The target is the enamine deaminase RidA from Actinomycetes.

Target sequence: MYRCIESSTASRCSRFFLAGACPLEDDGTIAAVGDYASQAARCIETMKGALEAAGAGIEDVISTRVLVASSNRSDLVAAWEVVHGAFGDHDVPSTLFGVTVLGYDDQLVEIEAVAAVID

Starting minibinder: WPVELIMSREDGLRMLERLRRRAESVEFEETDDEMIIRIRYRDGRSPAGRRARRPDARFVTITIRKRPPQ

Here is the predicted structure of the unmutated complex.
Amino acid sequence: MYRCIESSTASRCSRFFLAGACPLEDDGTIAAVGDYASQAARCIETMKGALEAAGAGIEDVISTRVLVASSNRSDLVAAWEVVHGAFGDHDVPSTLFGVTVLGYDDQLVEIEAVAAVID
Amino acid sequence: WPVELIMSREDGLRMLERLRRRAESVEFEETDDEMIIRIRYRDGRSPAGRRARRPDARFVTITIRKRPPQ
């Protein structure tokens, strides 16, 4: 277990925001058009890649926002179950939002995350 | 492969120090608005996950958009 101490003189952690993880294929197109759960899984993989590149892991995430382009709770739940499952025993404070649209054509899911790493 | 993060300059410098301990080499550039960290990992040591089979998996470019400490 690590602890983040907010102090100007003795800071022991670095916090960073990941740019919203979108469900993109390597060619820049949206993965799994029409599939909430599959897009959530791709967002998770994108998020994990960014964390690892930054020297962190999913266990370092301290907050998430899960944005789902739908007014139907079943779609939100489908995406949420994938995200929650990916965090396993790491019980991250999270908020689940239904939104009207997301930024890419065909985009159904996006994950925002904040991470903290102890130096 | 590109990674975009948002953090304070101070946190970015701490991240840079941590990454220098893991990587084969690290290049650092800073503009008014961004910190750019270009990382080369040793073969087989890249933290690429599902990207591990990509030709450029061991080369990472992190772009940090700077913001004030919270």

Every structure and outcome here is a computed prediction, and no binding has been measured.

## Variant 1

What does E4P/L5I/Q70R do to the starting design? In the binder's first strand, E4 pairs its backbone with target A19, and L5 rests against target F16 and L18. Q70, at the tail, has no lasting contact.

Result: The predicted effect is strongly negative, and the binder finds no reliable placement. Proline lacks a backbone NH and may disrupt the strand pairing, though the other substitutions could contribute.

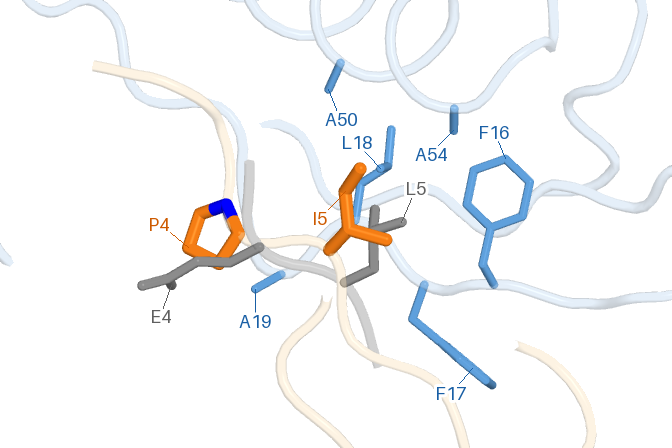
L5I and E4P near target F16 to A19, with old side chains gray, new ones orange and target residues blue. Here and below, any dashes link polar atoms that lie close in one sampled model; the description keeps to bonds found in a majority of the models.

## Variant 2

How does W1A/R14V/L19N fare? Binder W1 covers target G49 and A53. In the binder's first helix, R14 meets target S11 and D119, and L19 meets target A54.

Result: A large negative effect is predicted, with the docking left uncertain. Shrinking W1 and making L19 polar plausibly removes nonpolar cover from the target helix.

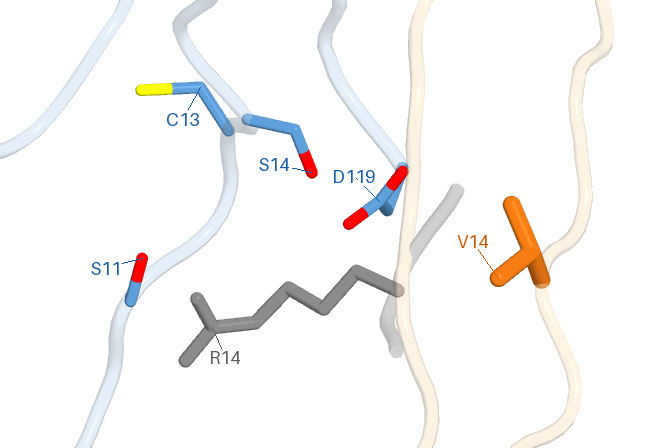
R14V near target S11, C13, S14 and D119, with the variant overlaid on the earlier design's pose.

## Variant 3

What if charges give way to amides in D11N/R50Q/R67Q? Binder D11 touches target S14 and hydrogen-bonds to the backbone of target R15. The binder's loop residues R50 and R67 lie against target R42 and F17, respectively.

Result: The predicted effect is plainly negative, and no dependable complex emerges. Asparagine may accept the backbone hydrogen bond less well than aspartate, perhaps outweighing any relief of repulsion between R50 and target R42.

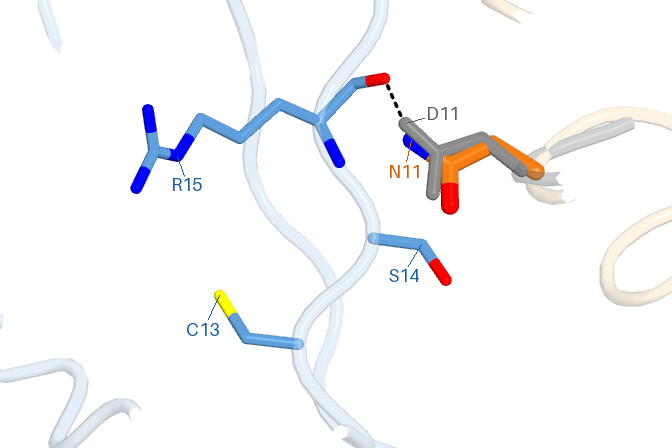
D11N beside target C13, S14 and R15.

## Variant 4

Where does I6S/E17A/I39Y lead? Binder I6 meets target F17 through both backbone and side chain. Binder E17, in the first helix, has no regular partner, and I39, in the third strand, grazes target A53.

Result: The predicted effect is strongly positive, and this variant becomes the incumbent, the design to beat. S6 keeps the backbone pairing without the side-chain contact, A17 remains unengaged, and Y39 hydrogen-bonds to the backbone of target A53. That bond, which isoleucine's side chain cannot make, may help anchor the binder, but no substitution is tested alone.

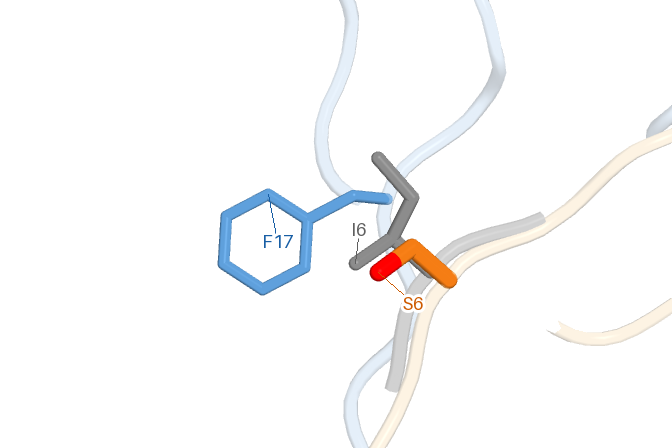
I6S beside target F17.

## Variant 5

What follows from E4P/Y39A/F59L? Binder E4 and Y39 hydrogen-bond to the backbone of target A19 and A53, respectively. F59, in the binder's fourth strand, makes no consistent target contact.

Result: The binding mode becomes uncertain, and the predicted effect is strongly negative. Proline again accompanies a lost pose, but removing the tyrosine hydroxyl could also be responsible.

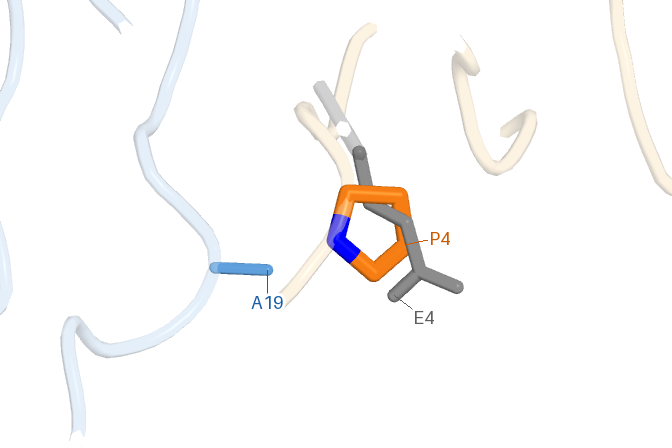
E4P beside target A19.

## Variant 6

How do the larger side chains of S6V/A48L/A52Y fit? Binder S6 pairs with target F17. In a long binder loop, A48 sits against target G55 and A52 brushes target E52.

Result: The predicted effect is strongly negative, with no trustworthy placement. Leucine and tyrosine may crowd the end of the target helix, although valine's part cannot be separated.

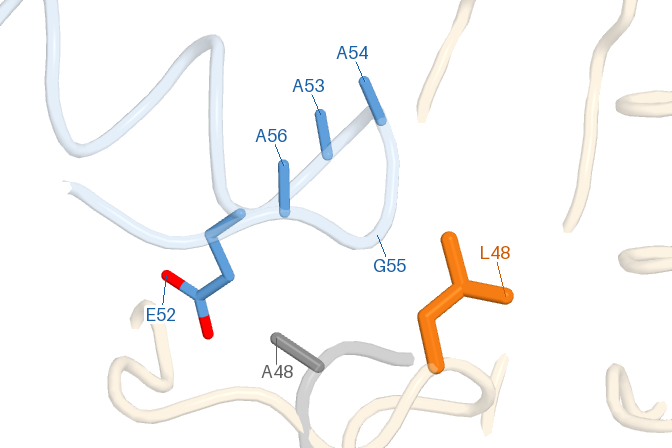
A48L near target E52 to A56.

## Variant 7

What about M7A/A48N/I62V? Binder M7, in the first strand, contacts target F16, and A48 contacts target G55. I62, in the binder's fourth strand, skims target A53 and A54.

Result: A plainly positive predicted effect makes this the incumbent. A7 still reaches F16, and V62 settles against A53. N48 touches G55 and A56 and hydrogen-bonds to the A56 backbone, while binder Y41 gains a hydrogen bond to target E52. An amide probably suits the exposed backbone beyond the target helix, though the credit is shared.

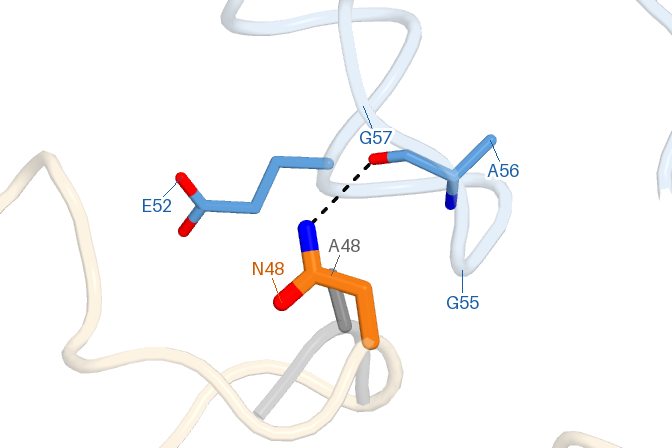
A48N near target E52, G55, A56 and G57.

## Variant 8

What happens with E4Y/V62E? Binder E4 pairs with target A19, and V62 leans on target A53.

Result: The predicted effect is strongly negative, and the docking is unresolved. Tyrosine can still form backbone hydrogen bonds, so the likelier problem is a charge placed against A53's methyl group.

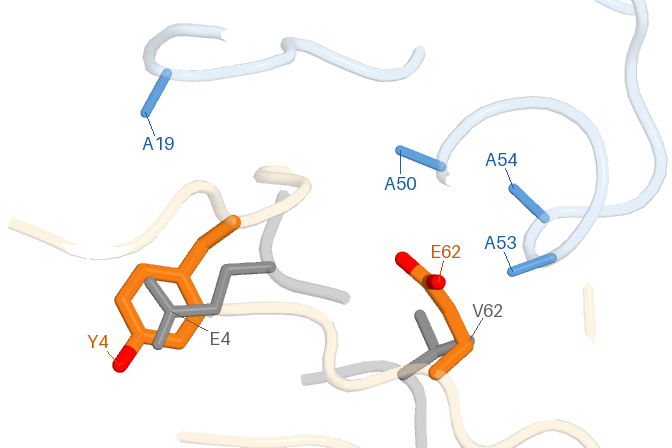
E4Y and V62E with target A19, A50, A53 and A54.

## Variant 9

How does branching close to the backbone play out in L5V/S6V/S46T? Binder L5 contacts target F16 and L18, S6 pairs with target F17, and S46, in the long loop, touches target E52.

Result: Here the predicted effect is plainly negative. V6 and T46 preserve their contacts, but V5 reaches only F16, and binder N48 loses touch with target G55. Valine may be too short to fill leucine's place.

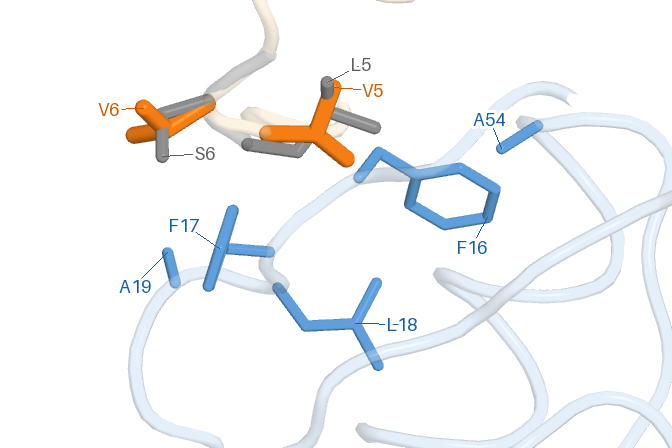
L5V and S6V beside target F16 to A19 and A54.

## Variant 10

What comes of S6I/A52P/V62I, which restores two starting residues? Binder S6 pairs with target F17, A52 lightly touches target E52, and V62 contacts target A53.

Result: The predicted effect is neutral, so variant 7 stays. The substituted positions keep their contacts. Binder E4 loses its bond to target A19 and Y41 leaves target E52, while D11 gains contact with target R15. These shifts may roughly cancel.

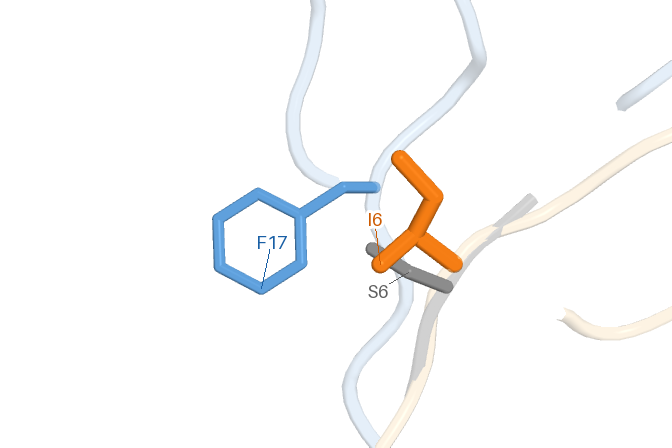
S6I beside target F17.

## Variant 11

What does L19M/S46V/V62E bring? Binder L19 now just grazes target A53, S46 touches target E52, and V62 rests on A53.

Result: A strongly negative effect is predicted, again without a credible pose. V62E has now accompanied this outcome with different partners, strengthening the inference that this spot needs a nonpolar residue.

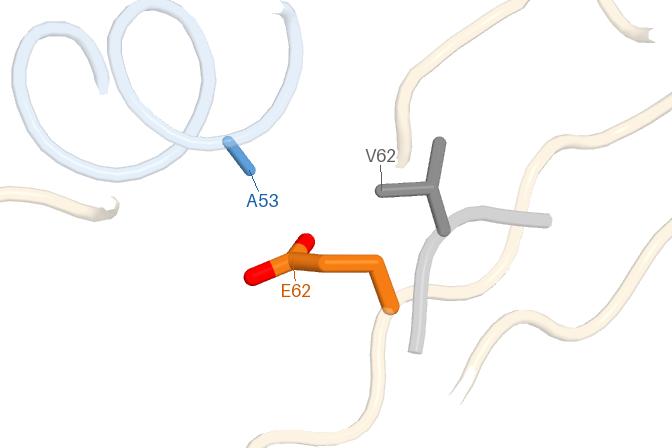
V62E beside target A53.

## Variant 12

How do the aromatic rings of S6W/D11Y fare? Binder S6 pairs with target F17, while D11 touches target S14 and hydrogen-bonds to the target R15 backbone.

Result: The predicted effect is strongly negative. W6 keeps the pairing and spreads over target F17 and A19, and Y11 touches target S14 and F16. However, the bond to R15 disappears, and binder M15 loses F16. The rings seem to displace more useful interactions than they add.

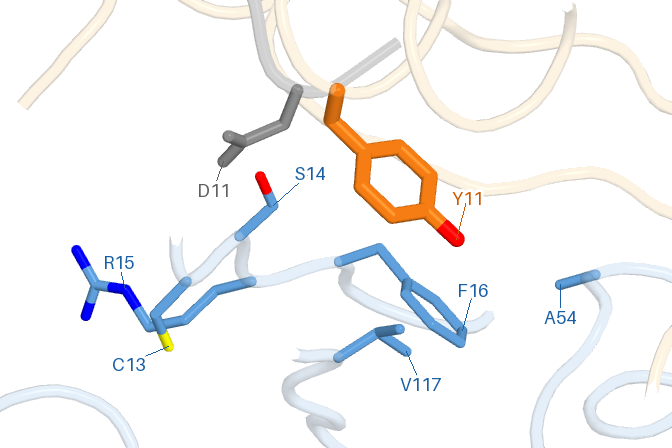
D11Y near target C13 to F16, A54 and V117.

## Variant 13

What if charges are rearranged by R14E/Y41R/R53D? Binder R14 lies against target R12 and S14 and hydrogen-bonds to the target C13 backbone. In the long loop, Y41 hydrogen-bonds to target E52, while R53 forms a salt bridge with target E45 and touches target K48 and E52.

Result: The predicted effect is about nil, leaving the incumbent in place. E14 touches S14 but sits near the like-charged target D119, and D53 disengages. New salt bridges, from binder R41 to target E52 and binder E10 to target R12, may compensate.

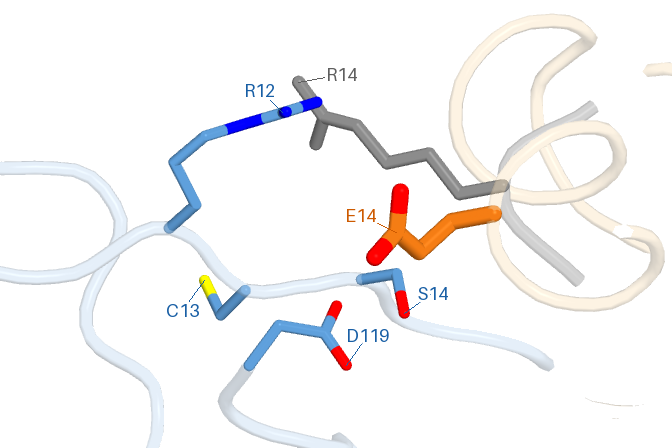
R14E near target R12, C13, S14 and D119.

## Variant 14

What happens when R14F/R67S replaces two arginines? Binder R14 engages target R12, C13 and S14, and R67 lies along target F17.

Result: No placement is convincing, and the predicted effect is strongly negative. Since variant 13 tolerates glutamate at 14, that position may need polarity more than arginine itself. Serine at 67 is also probably too short to cover F17.

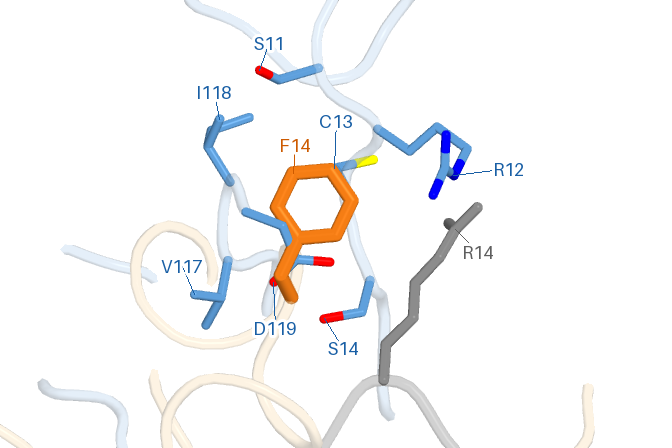
R14F near target S11 to S14 and V117 to D119, with the variant overlaid on the earlier design's pose.

## Variant 15

Where does S6I/N48T/V62I land? Binder S6 pairs with target F17, and V62 contacts target A53. Binder N48 touches target G55 and A56 and hydrogen-bonds to the latter's backbone.

Result: The predicted effect is plainly negative. I6 keeps the pairing, I62 only skims target A53 and A54, and T48 bonds to target E52 instead of A56. Neutral variant 10 shares both isoleucines, which suggests that N48 matters, though that variant also carries A52P.

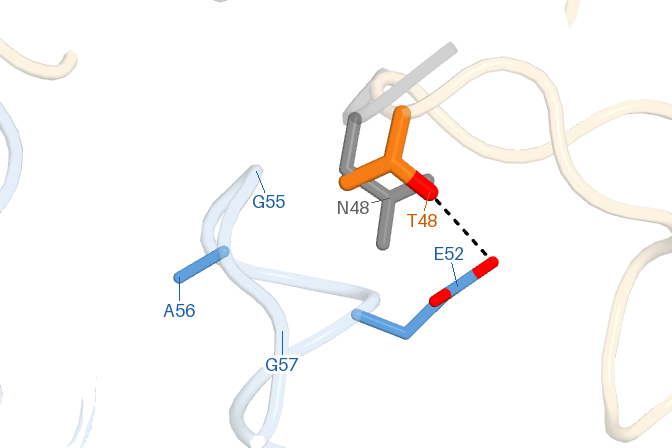
N48T near target E52, G55, A56 and G57.

## Variant 16

What is the effect of L5Y/L19F/Y41F? Binder L5 contacts target F16 and L18, L19 brushes target A53, and Y41 hydrogen-bonds to target E52.

Result: The predicted effect is strongly negative. Y5 keeps leucine's contacts, reaches target A50 and A54, and hydrogen-bonds to the backbone of target A50 and L51. F19 meets A54, F41 touches E52 without a hydrogen bond, and binder R14 loses its bond to target C13. These contacts do not readily explain so large a drop, though the added bulk may strain the fit.

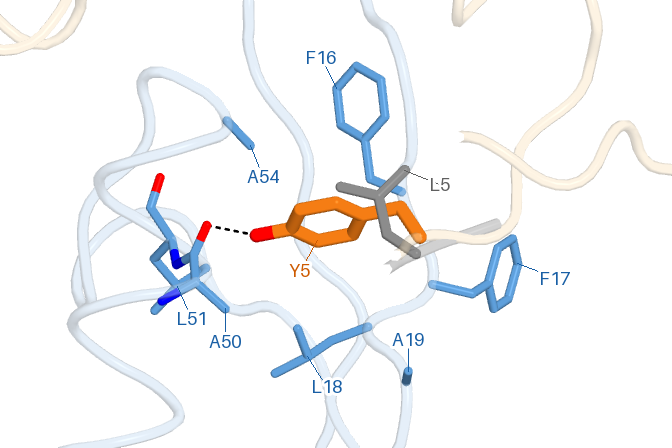
L5Y among target F16 to A19, A50, L51 and A54.

## Variant 17

How does the long loop respond to S46A/A52P? Binder S46 sits against target E52, which binder A52 touches only lightly.

Result: The predicted effect is plainly positive, and this becomes the incumbent. Both positions keep their contacts. Elsewhere, binder D11 gains contact with target R15 and R22 bonds to the target G55 backbone, while Y41 leaves E52 and R18 loses its bond to target S14. Proline may stiffen the loop, but the contacts alone do not account for the gain.

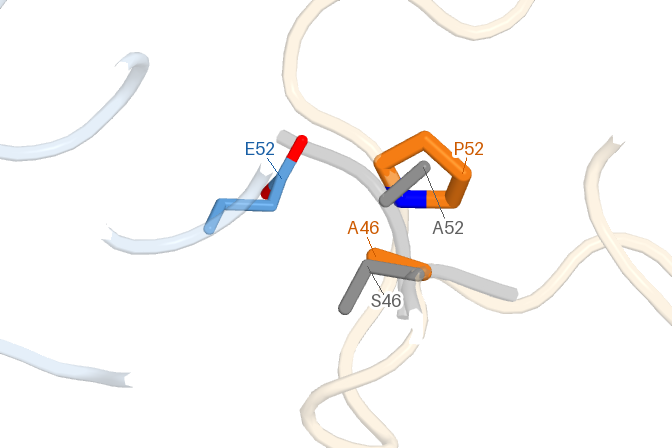
S46A and A52P beside target E52.

## Variant 18

What does S6I/A46D/Q70R change? Binder S6 pairs with target F17, A46 rests on target E52, and Q70 grazes target R15.

Result: A plainly negative effect is predicted. I6 keeps its pairing, but binder E4 loses its bond to target A19. D46 now lies near E52 and R70 near R15, so repulsion between like charges is a plausible cause.

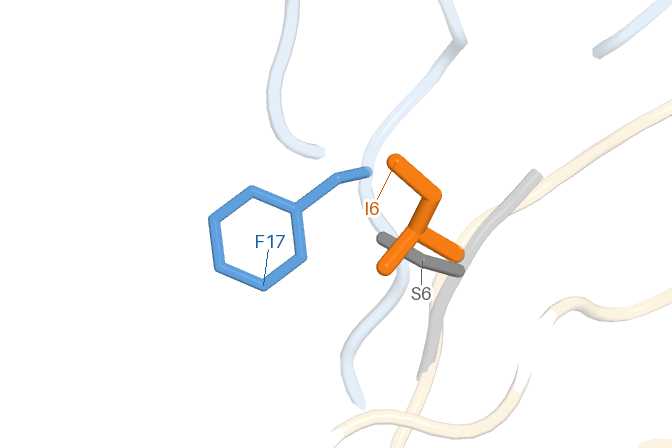
S6I beside target F17.

## The design carried forward

Variant 17 is the best overall, predicted to be far better than the start and to form a confidently modelled interface. It carries I6S/E17A/I39Y, M7A/A48N/I62V and S46A/A52P.

Final sequence: WPVELSASREDGLRMLARLRRRAESVEFEETDDEMIIRYRYRDGRAPNGRRPRRPDARFVTVTIRKRPPQ

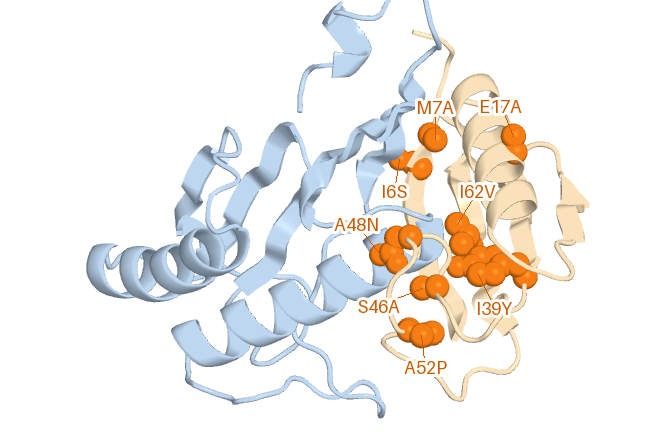
The whole final complex, with the target pale blue, the binder pale orange and side chains that differ from the start shown as orange spheres.

## What this target wants

Along the target strand, the predictions favor backbone pairing from binder positions 4 and 6 to target A19 and F17, with leucine at 5 against target F16 and L18. Serine at 6 suffices. Nearby, they favor binder D11 bonding to the target R15 backbone, a polar residue at 14, and R67 along target F17.

Against the alanine-rich target helix, the favored design places nonpolar W1, V3, M15, V60 and V62. Its polar Y39, N48 and R22 bond to the target backbone at A53, A56 and G55, with A46 and P52 in the adjoining binder loop. Binder arginines form salt bridges to target D26, E45, E59 and D119, although some rearrangement of charge is tolerated.

The predictions disfavor proline at binder position 4, glutamate at 62, aromatic rings at 5, 6 or 11, bulky nonpolar residues at 48, and like charges facing target E52 or R15. Because the substitutions come in groups, each preference remains an inference.